Antibody swaps against a plasmid maintenance system killer protein

The starting design is an antibody Fv modelled against a partly helical face of a plasmid maintenance system killer protein from Bacillota, with the heavy chain making most of the contact. All structures and binding outcomes here are computed, and none has been measured.

Target: MKIIFKNRKLENECLNPKITTRRYGVKMSLKIKQRIVEIRAADTVEQLVEFSIGRCHPLHGSRMGEYAVDLVHPFRMVFTKVNGVSKTVCIIEIVDYH

Starting design: VH: QVQLQESGPGLVKPSETLSLTCTVSGFSVSESFWHWVRQAPGKGLEWLGVIFTVGETKYNTPFTSRLTISVDTSKNQFSLKLSSVTAADTAVYYCARGFGLQGVHWGQGTLVTVSS VL: EIVLTQSPDFQSVTPKEKVTITCRASQSVSSFLHWYQQKPDQSPKLLIKHATTLVSGIPSRFSGSGSGTDFTLTINSLEAEDAATYYCQQYLRLPPTFGQGTKLEIK

Predicted structure:
Amino acid sequence: MKIIFKNRKLENECLNPKITTRRYGVKMSLKIKQRIVEIRAADTVEQLVEFSIGRCHPLHGSRMGEYAVDLVHPFRMVFTKVNGVSKTVCIIEIVDYH
Amino acid sequence: QVQLQESGPGLVKPSETLSLTCTVSGFSVSESFWHWVRQAPGKGLEWLGVIFTVGETKYNTPFTSRLTISVDTSKNQFSLKLSSVTAADTAVYYCARGFGLQGVHWGQGTLVTVSS
Amino acid sequence: EIVLTQSPDFQSVTPKEKVTITCRASQSVSSFLHWYQQKPDQSPKLLIKHATTLVSGIPSRFSGSGSGTDFTLTINSLEAEDAATYYCQQYLRLPPTFGQGTKLEIK
């Protein structure tokens, strides 16, 4: 799937290893890269959920329509499907999940 | 073009470990989903398991105790180990890429016979 | 596990005739189904992806239809080179599963 980012700050935090390592450390930098590669390799969000890649699951309530994958505990990567654009997701957040 | 080639022993003794390697060319082993599938002589196709890019694996239920799939990024290879084999494990073994919307890119297959 | 049942298991066919192979899923797979051709001593070859999409380089005499639980592969005007075993394969759920195969022979 194609990946876009909510904003350039988030894109740099996910894709630039120097920025990612400085903000989150080496383990998170490697895990973020892993999740990005996995999402790019998958055909659909449903495949991520069914294959349980990074324990991918839909979110509920106020976050309905959003999906999360695990990073290094307690962090998660949150993304959405892009409406009207086939096979594209938008990464919207890296969240601390306590 | 993506090419996949299986390699390993064609004969394995019962109770031993079947070990195969898939060499990937034209694509990075760290950037896709890599599968093993087998086909017993005269029978259908059986999916064994997958490794997701860099080390997370899922195995078909009958194989969860015997199967290990791993990746070697330095050699651009991924591998299969199936322990405690019997004659029922005699098959052509395929390495494969994808199993998604774009289908499956297959290796040539390699016959492994389990016999004394 | 989603069981795929093909029909027929075997068919002997005259060249130039239309051939229809069916695949029935034990539960809905939406359109998440592929068709493969396998010749002796060869790996499977993808013909139709996602139920209906002809793969680039596959002859236009091949087509796929259906969704949900009932799927059809059609060969419109069979050629001698089409003698092979045909498999459907679902990719909606783990484990990915295959039909038992349909062997086509030329009369």

H: and L: mark the binder's heavy and light chains, and unprefixed residues belong to the target. Numbering is sequential along each chain.

In CDR-H1, H:Glu31 rests on Val37 and H:Phe33 lies across Glu38, Ala41, Ala42 and Ile53. CDR-H2 sets H:Phe52 against Phe51 and Ile53 and pairs H:Glu56 with Arg35, while CDR-H3 reaches Asp43 through H:Leu101. In CDR-L3, L:Arg93 forms a salt bridge with Glu50 and L:Leu94 leans on Phe51. Each mutant is made from, and compared with, the baseline, meaning the best design so far.

1. H:F33H and H:F99Q replace the ring spanning Glu38, Ala41, Ala42 and Ile53, and a CDR-H3 ring that grazes Gln47. Predicted binding is greatly reduced, and no reliable pose emerges. A polar histidine may suit that largely nonpolar patch poorly, though either swap could be responsible.

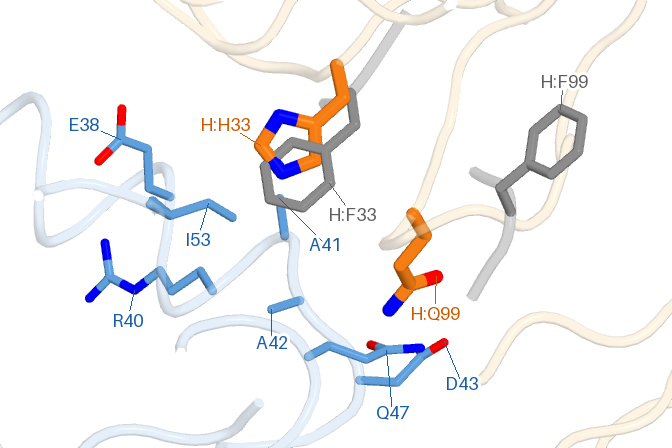
H:F33H and H:F99Q near Ala41, Gln47 and Ile53, with old side chains gray, new ones orange and target residues blue. Throughout, dashed lines are the polar contacts of just the one model drawn; only those that persist from model to model count as bonds in the text.

2. H:F52Y adds a hydroxyl to the ring touching Phe51 and Ile53. Predicted binding is essentially unchanged, so the baseline stays. The pose shifts, and the tyrosine keeps only Ile53. H:Phe33 leaves Ile53 and H:Leu101 leaves Asp43, but H:Phe99 settles onto Ala41, Ala42 and Phe51, plausibly offsetting those losses.

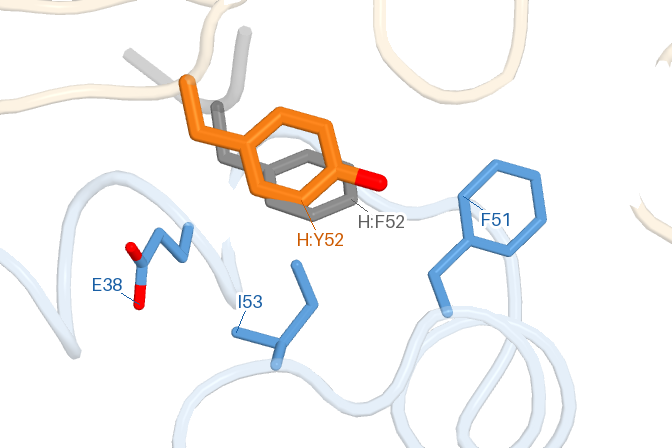
H:F52Y beside Glu38, Phe51 and Ile53.

3. H:G100E and H:L101R put charges into CDR-H3. The glycine skims Asp43 and Gln47; the leucine contacts Asp43 and Lys87, with its backbone hydrogen-bonded to Asp43. Predicted binding is improved, and both swaps are kept. H:Glu100 meets Phe51 and bonds to Gln47 through its own backbone, while H:Arg101 bonds to the backbone of Ala41. Together they may anchor the loop better, even without a new salt bridge.

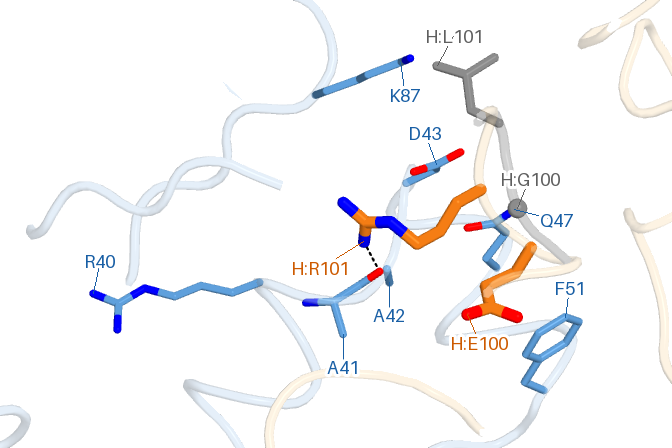
H:G100E and H:L101R among Ala41, Asp43, Gln47, Phe51 and Lys87.

4. H:R101Y and L:R93N remove the arginines that engage the Ala41 backbone and Glu50, respectively. The result is sharply reduced predicted binding, with no dependable placement. Neither replacement has arginine's charge or flexible reach, so both links may suffer.

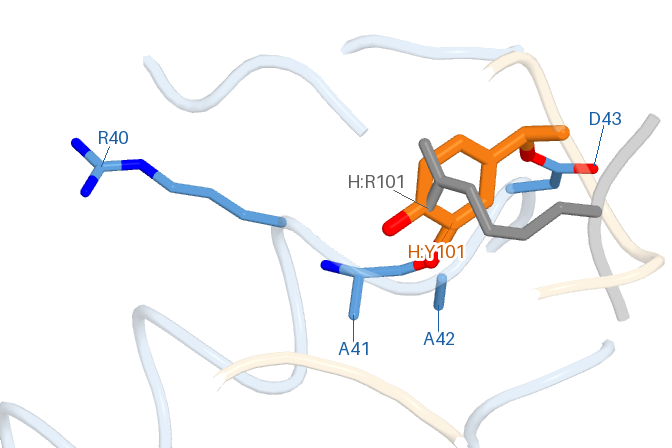
H:R101Y beside Arg40, Ala41, Ala42 and Asp43.

5. L:S31E and L:F32K alter CDR-L1, where the serine has no lasting contact and the phenylalanine now rests on Gln47. This mutant shows improved predicted binding and becomes the baseline. Neither new residue holds the target, but H:Glu100 gains a hydrogen bond to Gln47. Removing the ring might free Gln47 for that bond, although the contacts offer no direct explanation.

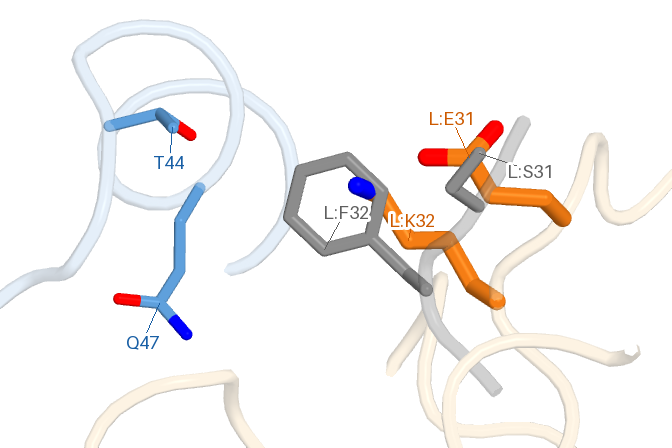
L:S31E and L:F32K near Thr44 and Gln47.

6. H:E56N and L:R93H change the salt-bridge partners of Arg35 and Glu50. H:Glu56 also bonds to the Gly54 backbone and sits near the like-charged Glu38. Predicted binding is strongly reduced. The asparagine lies against Ile53 and the histidine hardly reaches Glu50. Losing both ion pairs probably outweighs the contacts L:Leu94 gains with Glu50.

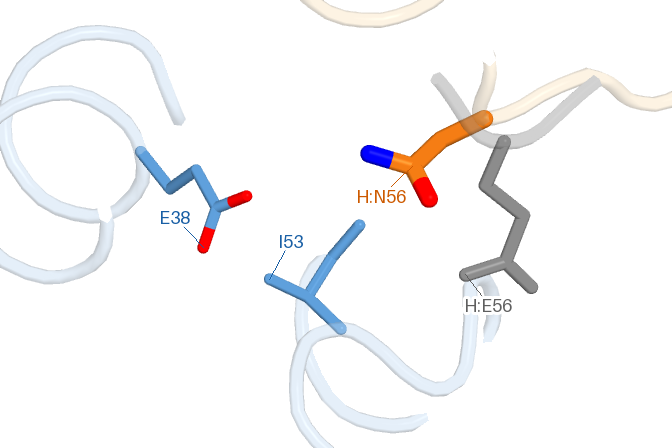
H:E56N near Glu38 and Ile53, with the old binder laid onto the new pose.

7. In CDR-H2, H:T53N and H:G55T replace a threonine on Val37 and a glycine brushing Gln34. Predicted binding is greatly reduced, and the pose is uncertain. Asparagine lacks the methyl group that suits a valine neighbour, and threonine may strain a turn built on glycine; either could matter.

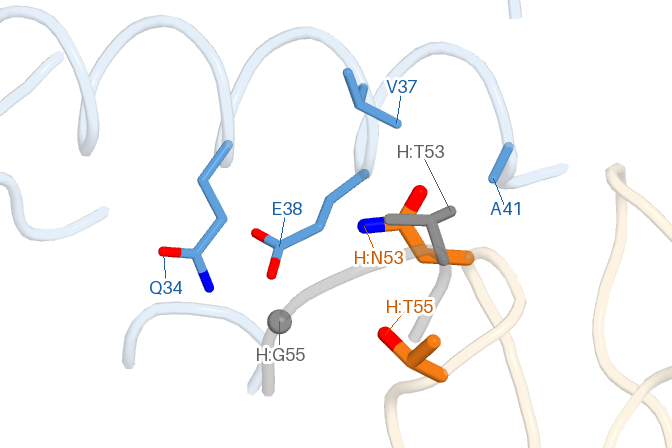
H:T53N and H:G55T near Gln34, Val37 and Glu38.

8. H:F52L and H:R101L exchange the ring on Phe51 and Ile53, and the arginine that now sits near Lys87 with its backbone bonded to Asp43. The pair leaves predicted binding much reduced. H:Leu52 retains only Ile53, H:Leu101 has no stable partner, and H:Phe33 loses its contact with Phe51. Thinner packing and a looser CDR-H3 may both contribute.

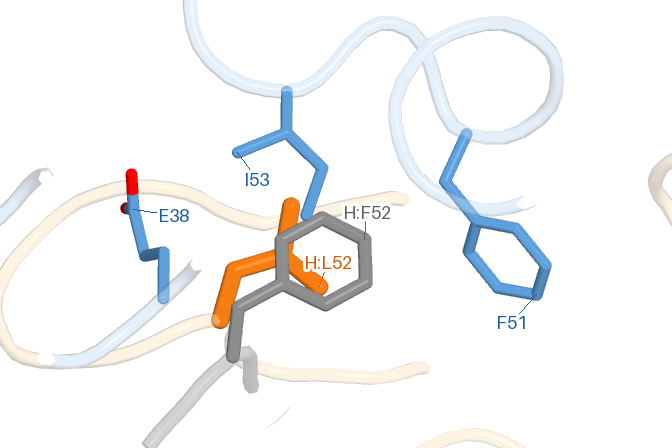
H:F52L beside Glu38, Phe51 and Ile53.

9. H:F33L and L:R93H replace the ring now covering Ala41, Ala42, Phe51 and Ile53, and the arginine paired with Glu50. Predicted binding is sharply reduced. Leucine reaches only Ala41 and Phe51, and histidine makes no salt bridge. New contacts from H:Val50 and H:Lys58 to Phe51 apparently cannot compensate.

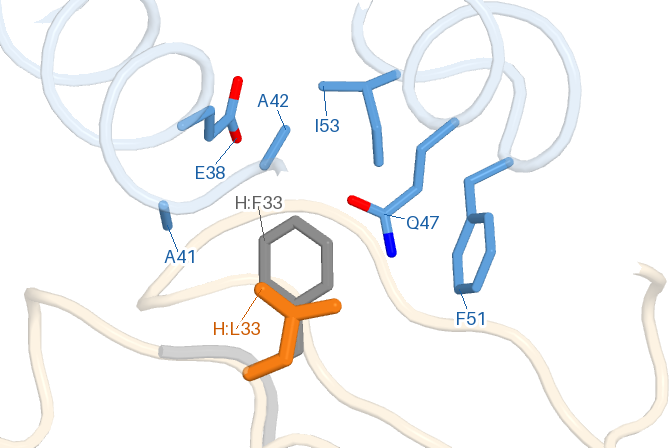
H:F33L among Ala41, Ala42, Phe51 and Ile53.

10. H:F99S shrinks a CDR-H3 side chain that has no consistent target contact in the baseline. Predicted binding is improved, and the swap is carried forward. The serine hydrogen-bonds to Asp43, as does the H:Glu100 backbone, although H:Glu100 gives up a bond to Gln47. H:Arg101 gains the Arg40 backbone and is no longer close to Lys87. A small hydroxyl donor suits a carboxylate and seems to let the whole loop reseat.

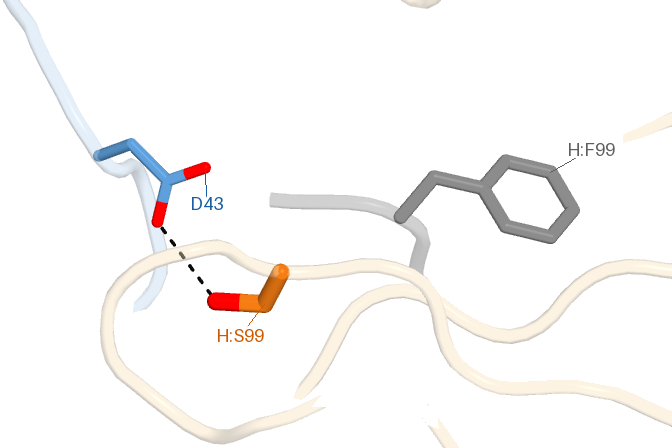
H:F99S beside Asp43, with the old binder superposed on the new pose.

11. L:Y91N and L:L94F both border Phe51, which the tyrosine grazes and the leucine presses against. Here predicted binding is greatly reduced. L:Phe94 still meets Phe51, joined by H:Trp47, H:Val50 and L:Pro96, but L:Arg93 loses its salt bridge and H:Arg101 its bond to Arg40. The extra packing appears to come at the expense of more valuable polar links.

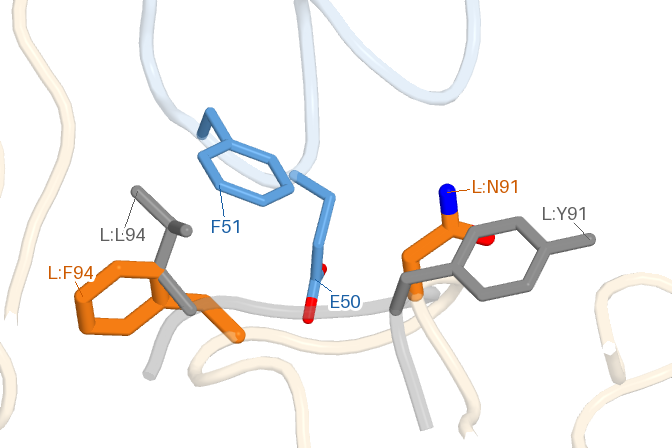
L:Y91N and L:L94F near Glu50 and Phe51.

12. H:V54S and H:R101V replace the valine on Gln34 and the arginine bonded to Arg40 and Asp43. Predicted binding is heavily reduced, with no trustworthy pose. A valine side chain cannot donate a bond to the Arg40 backbone, and serine offers Gln34 less surface, so both swaps are suspects.

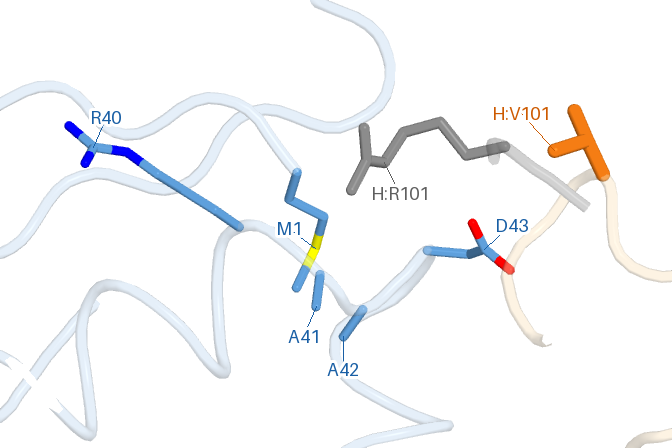
H:R101V near Met1, Arg40 and Asp43.

13. H:F52L, now alone, replaces the ring against Phe51 and Ile53. Predicted binding is greatly reduced. Leucine still touches both, yet H:Arg101 loses its bonds to Arg40 and Asp43. Since tyrosine is tolerated in the starting design, an aromatic ring here may help seat the whole Fv.

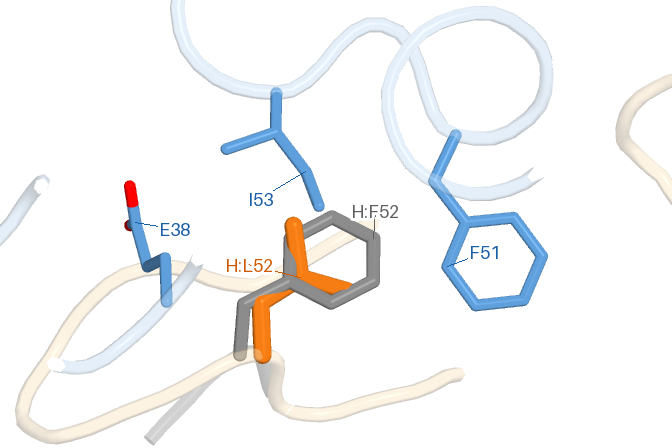
H:F52L with Glu38, Phe51 and Ile53.

14. H:T53N and L:R93K alter the residues touching Val37 and Glu50. This mutant has far reduced predicted binding and cannot be placed reliably. Keeping the positive charge does not rescue the pair. However, H:T53N also appears in mutant 7, so lysine itself may not be to blame.

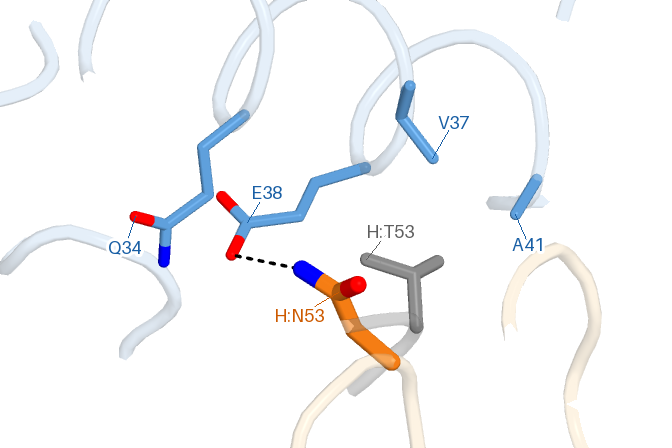
H:T53N near Gln34, Val37, Glu38 and Ala41.

15. H:S99I and L:R93N remove the hydroxyl bonded to Asp43 and the charge paired with Glu50. Predicted binding is strongly reduced. Isoleucine finds no lasting contact, and asparagine touches Glu50 without an ion pair. H:Arg101 gains a salt bridge to Asp43 but loses Arg40, and the H:Glu100 backbone releases Asp43. The cost probably reflects disruption at both sites.

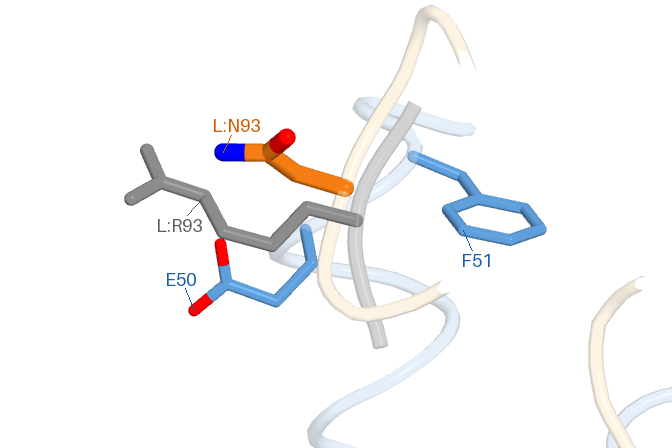
L:R93N beside Glu50 and Phe51.

16. H:E56Y and H:R101M replace the glutamate linked to Arg35 and Gly54, and the arginine linked to Arg40 and Asp43. Predicted binding is sharply reduced, leaving no convincing pose. Bulk presumably cannot substitute for these charged, hydrogen-bonding groups.

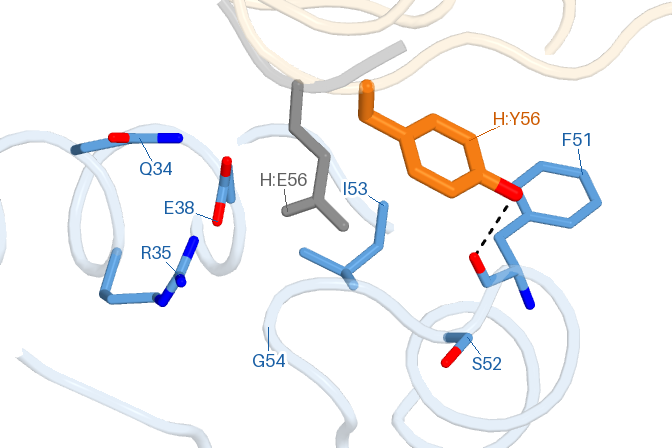
H:E56Y among Arg35, Glu38, Ile53 and Gly54.

17. H:K58H and H:R101Y change the lysine lying against Ser52 and the arginine at Arg40 and Asp43. Predicted binding is again greatly reduced, and the placement is unresolved. Rigid rings may fit poorly where flexible, basic side chains sit, though the two effects cannot be separated.

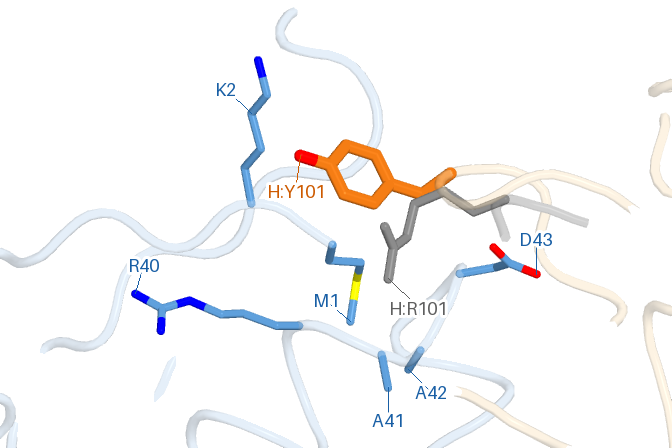
H:R101Y near Met1, Lys2, Arg40 and Asp43.

18. H:S32G and L:L94I replace a CDR-H1 serine skimming Ala41 and the leucine on Phe51. Predicted binding is much reduced, with no reliable structure to explain why. Glycine might loosen its loop, or isoleucine's branching might fit Phe51 less well.

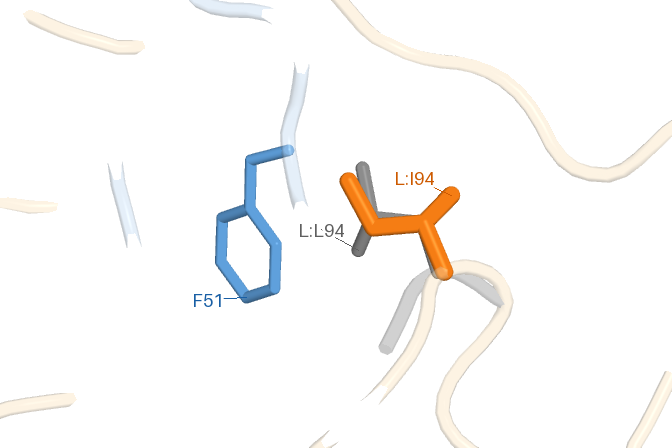
L:L94I beside Phe51, with the mutant laid onto the earlier design's pose.

The best design is mutant 10, carrying H:F99S, H:G100E, H:L101R, L:S31E and L:F32K. Its predicted binding is greatly improved over the start, and its interface is modelled with confidence.

Final design: VH: QVQLQESGPGLVKPSETLSLTCTVSGFSVSESFWHWVRQAPGKGLEWLGVIFTVGETKYNTPFTSRLTISVDTSKNQFSLKLSSVTAADTAVYYCARGSERQGVHWGQGTLVTVSS VL: EIVLTQSPDFQSVTPKEKVTITCRASQSVSEKLHWYQQKPDQSPKLLIKHATTLVSGIPSRFSGSGSGTDFTLTINSLEAEDAATYYCQQYLRLPPTFGQGTKLEIK

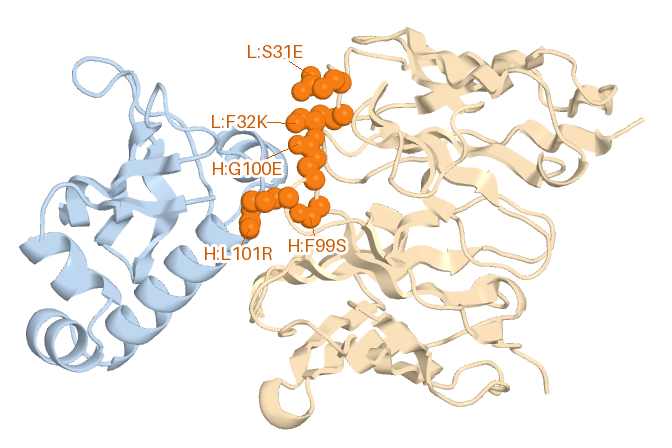
The final complex, with the target pale blue, the binder pale orange and side chains that differ from the start as orange spheres.

Against this target, the predictions favor a nonpolar centre bordered by polar anchors. Aromatic H:Phe33 and H:Phe52, together with L:Leu94, cover Ala41, Ala42, Phe51 and Ile53, while H:Thr53 and H:Val54 meet the helix at Val37 and Gln34. The preferred charges are an acid at H:56 for Arg35 and arginine at L:93 for Glu50. In CDR-H3, the favored arrangement has a small hydrogen-bond donor at H:99 and the backbones of H:Glu100 and H:Arg101 engaging Asp43, with that arginine also reaching the Arg40 backbone.

The predictions argue against trading the central rings for leucine, neutralizing the salt bridges, replacing H:Arg101 with nonpolar or aromatic residues, or adding packing around Phe51 at the cost of polar bonds. Only H:52 and H:99 are tested by single swaps, so the other preferences remain inferences from pairs.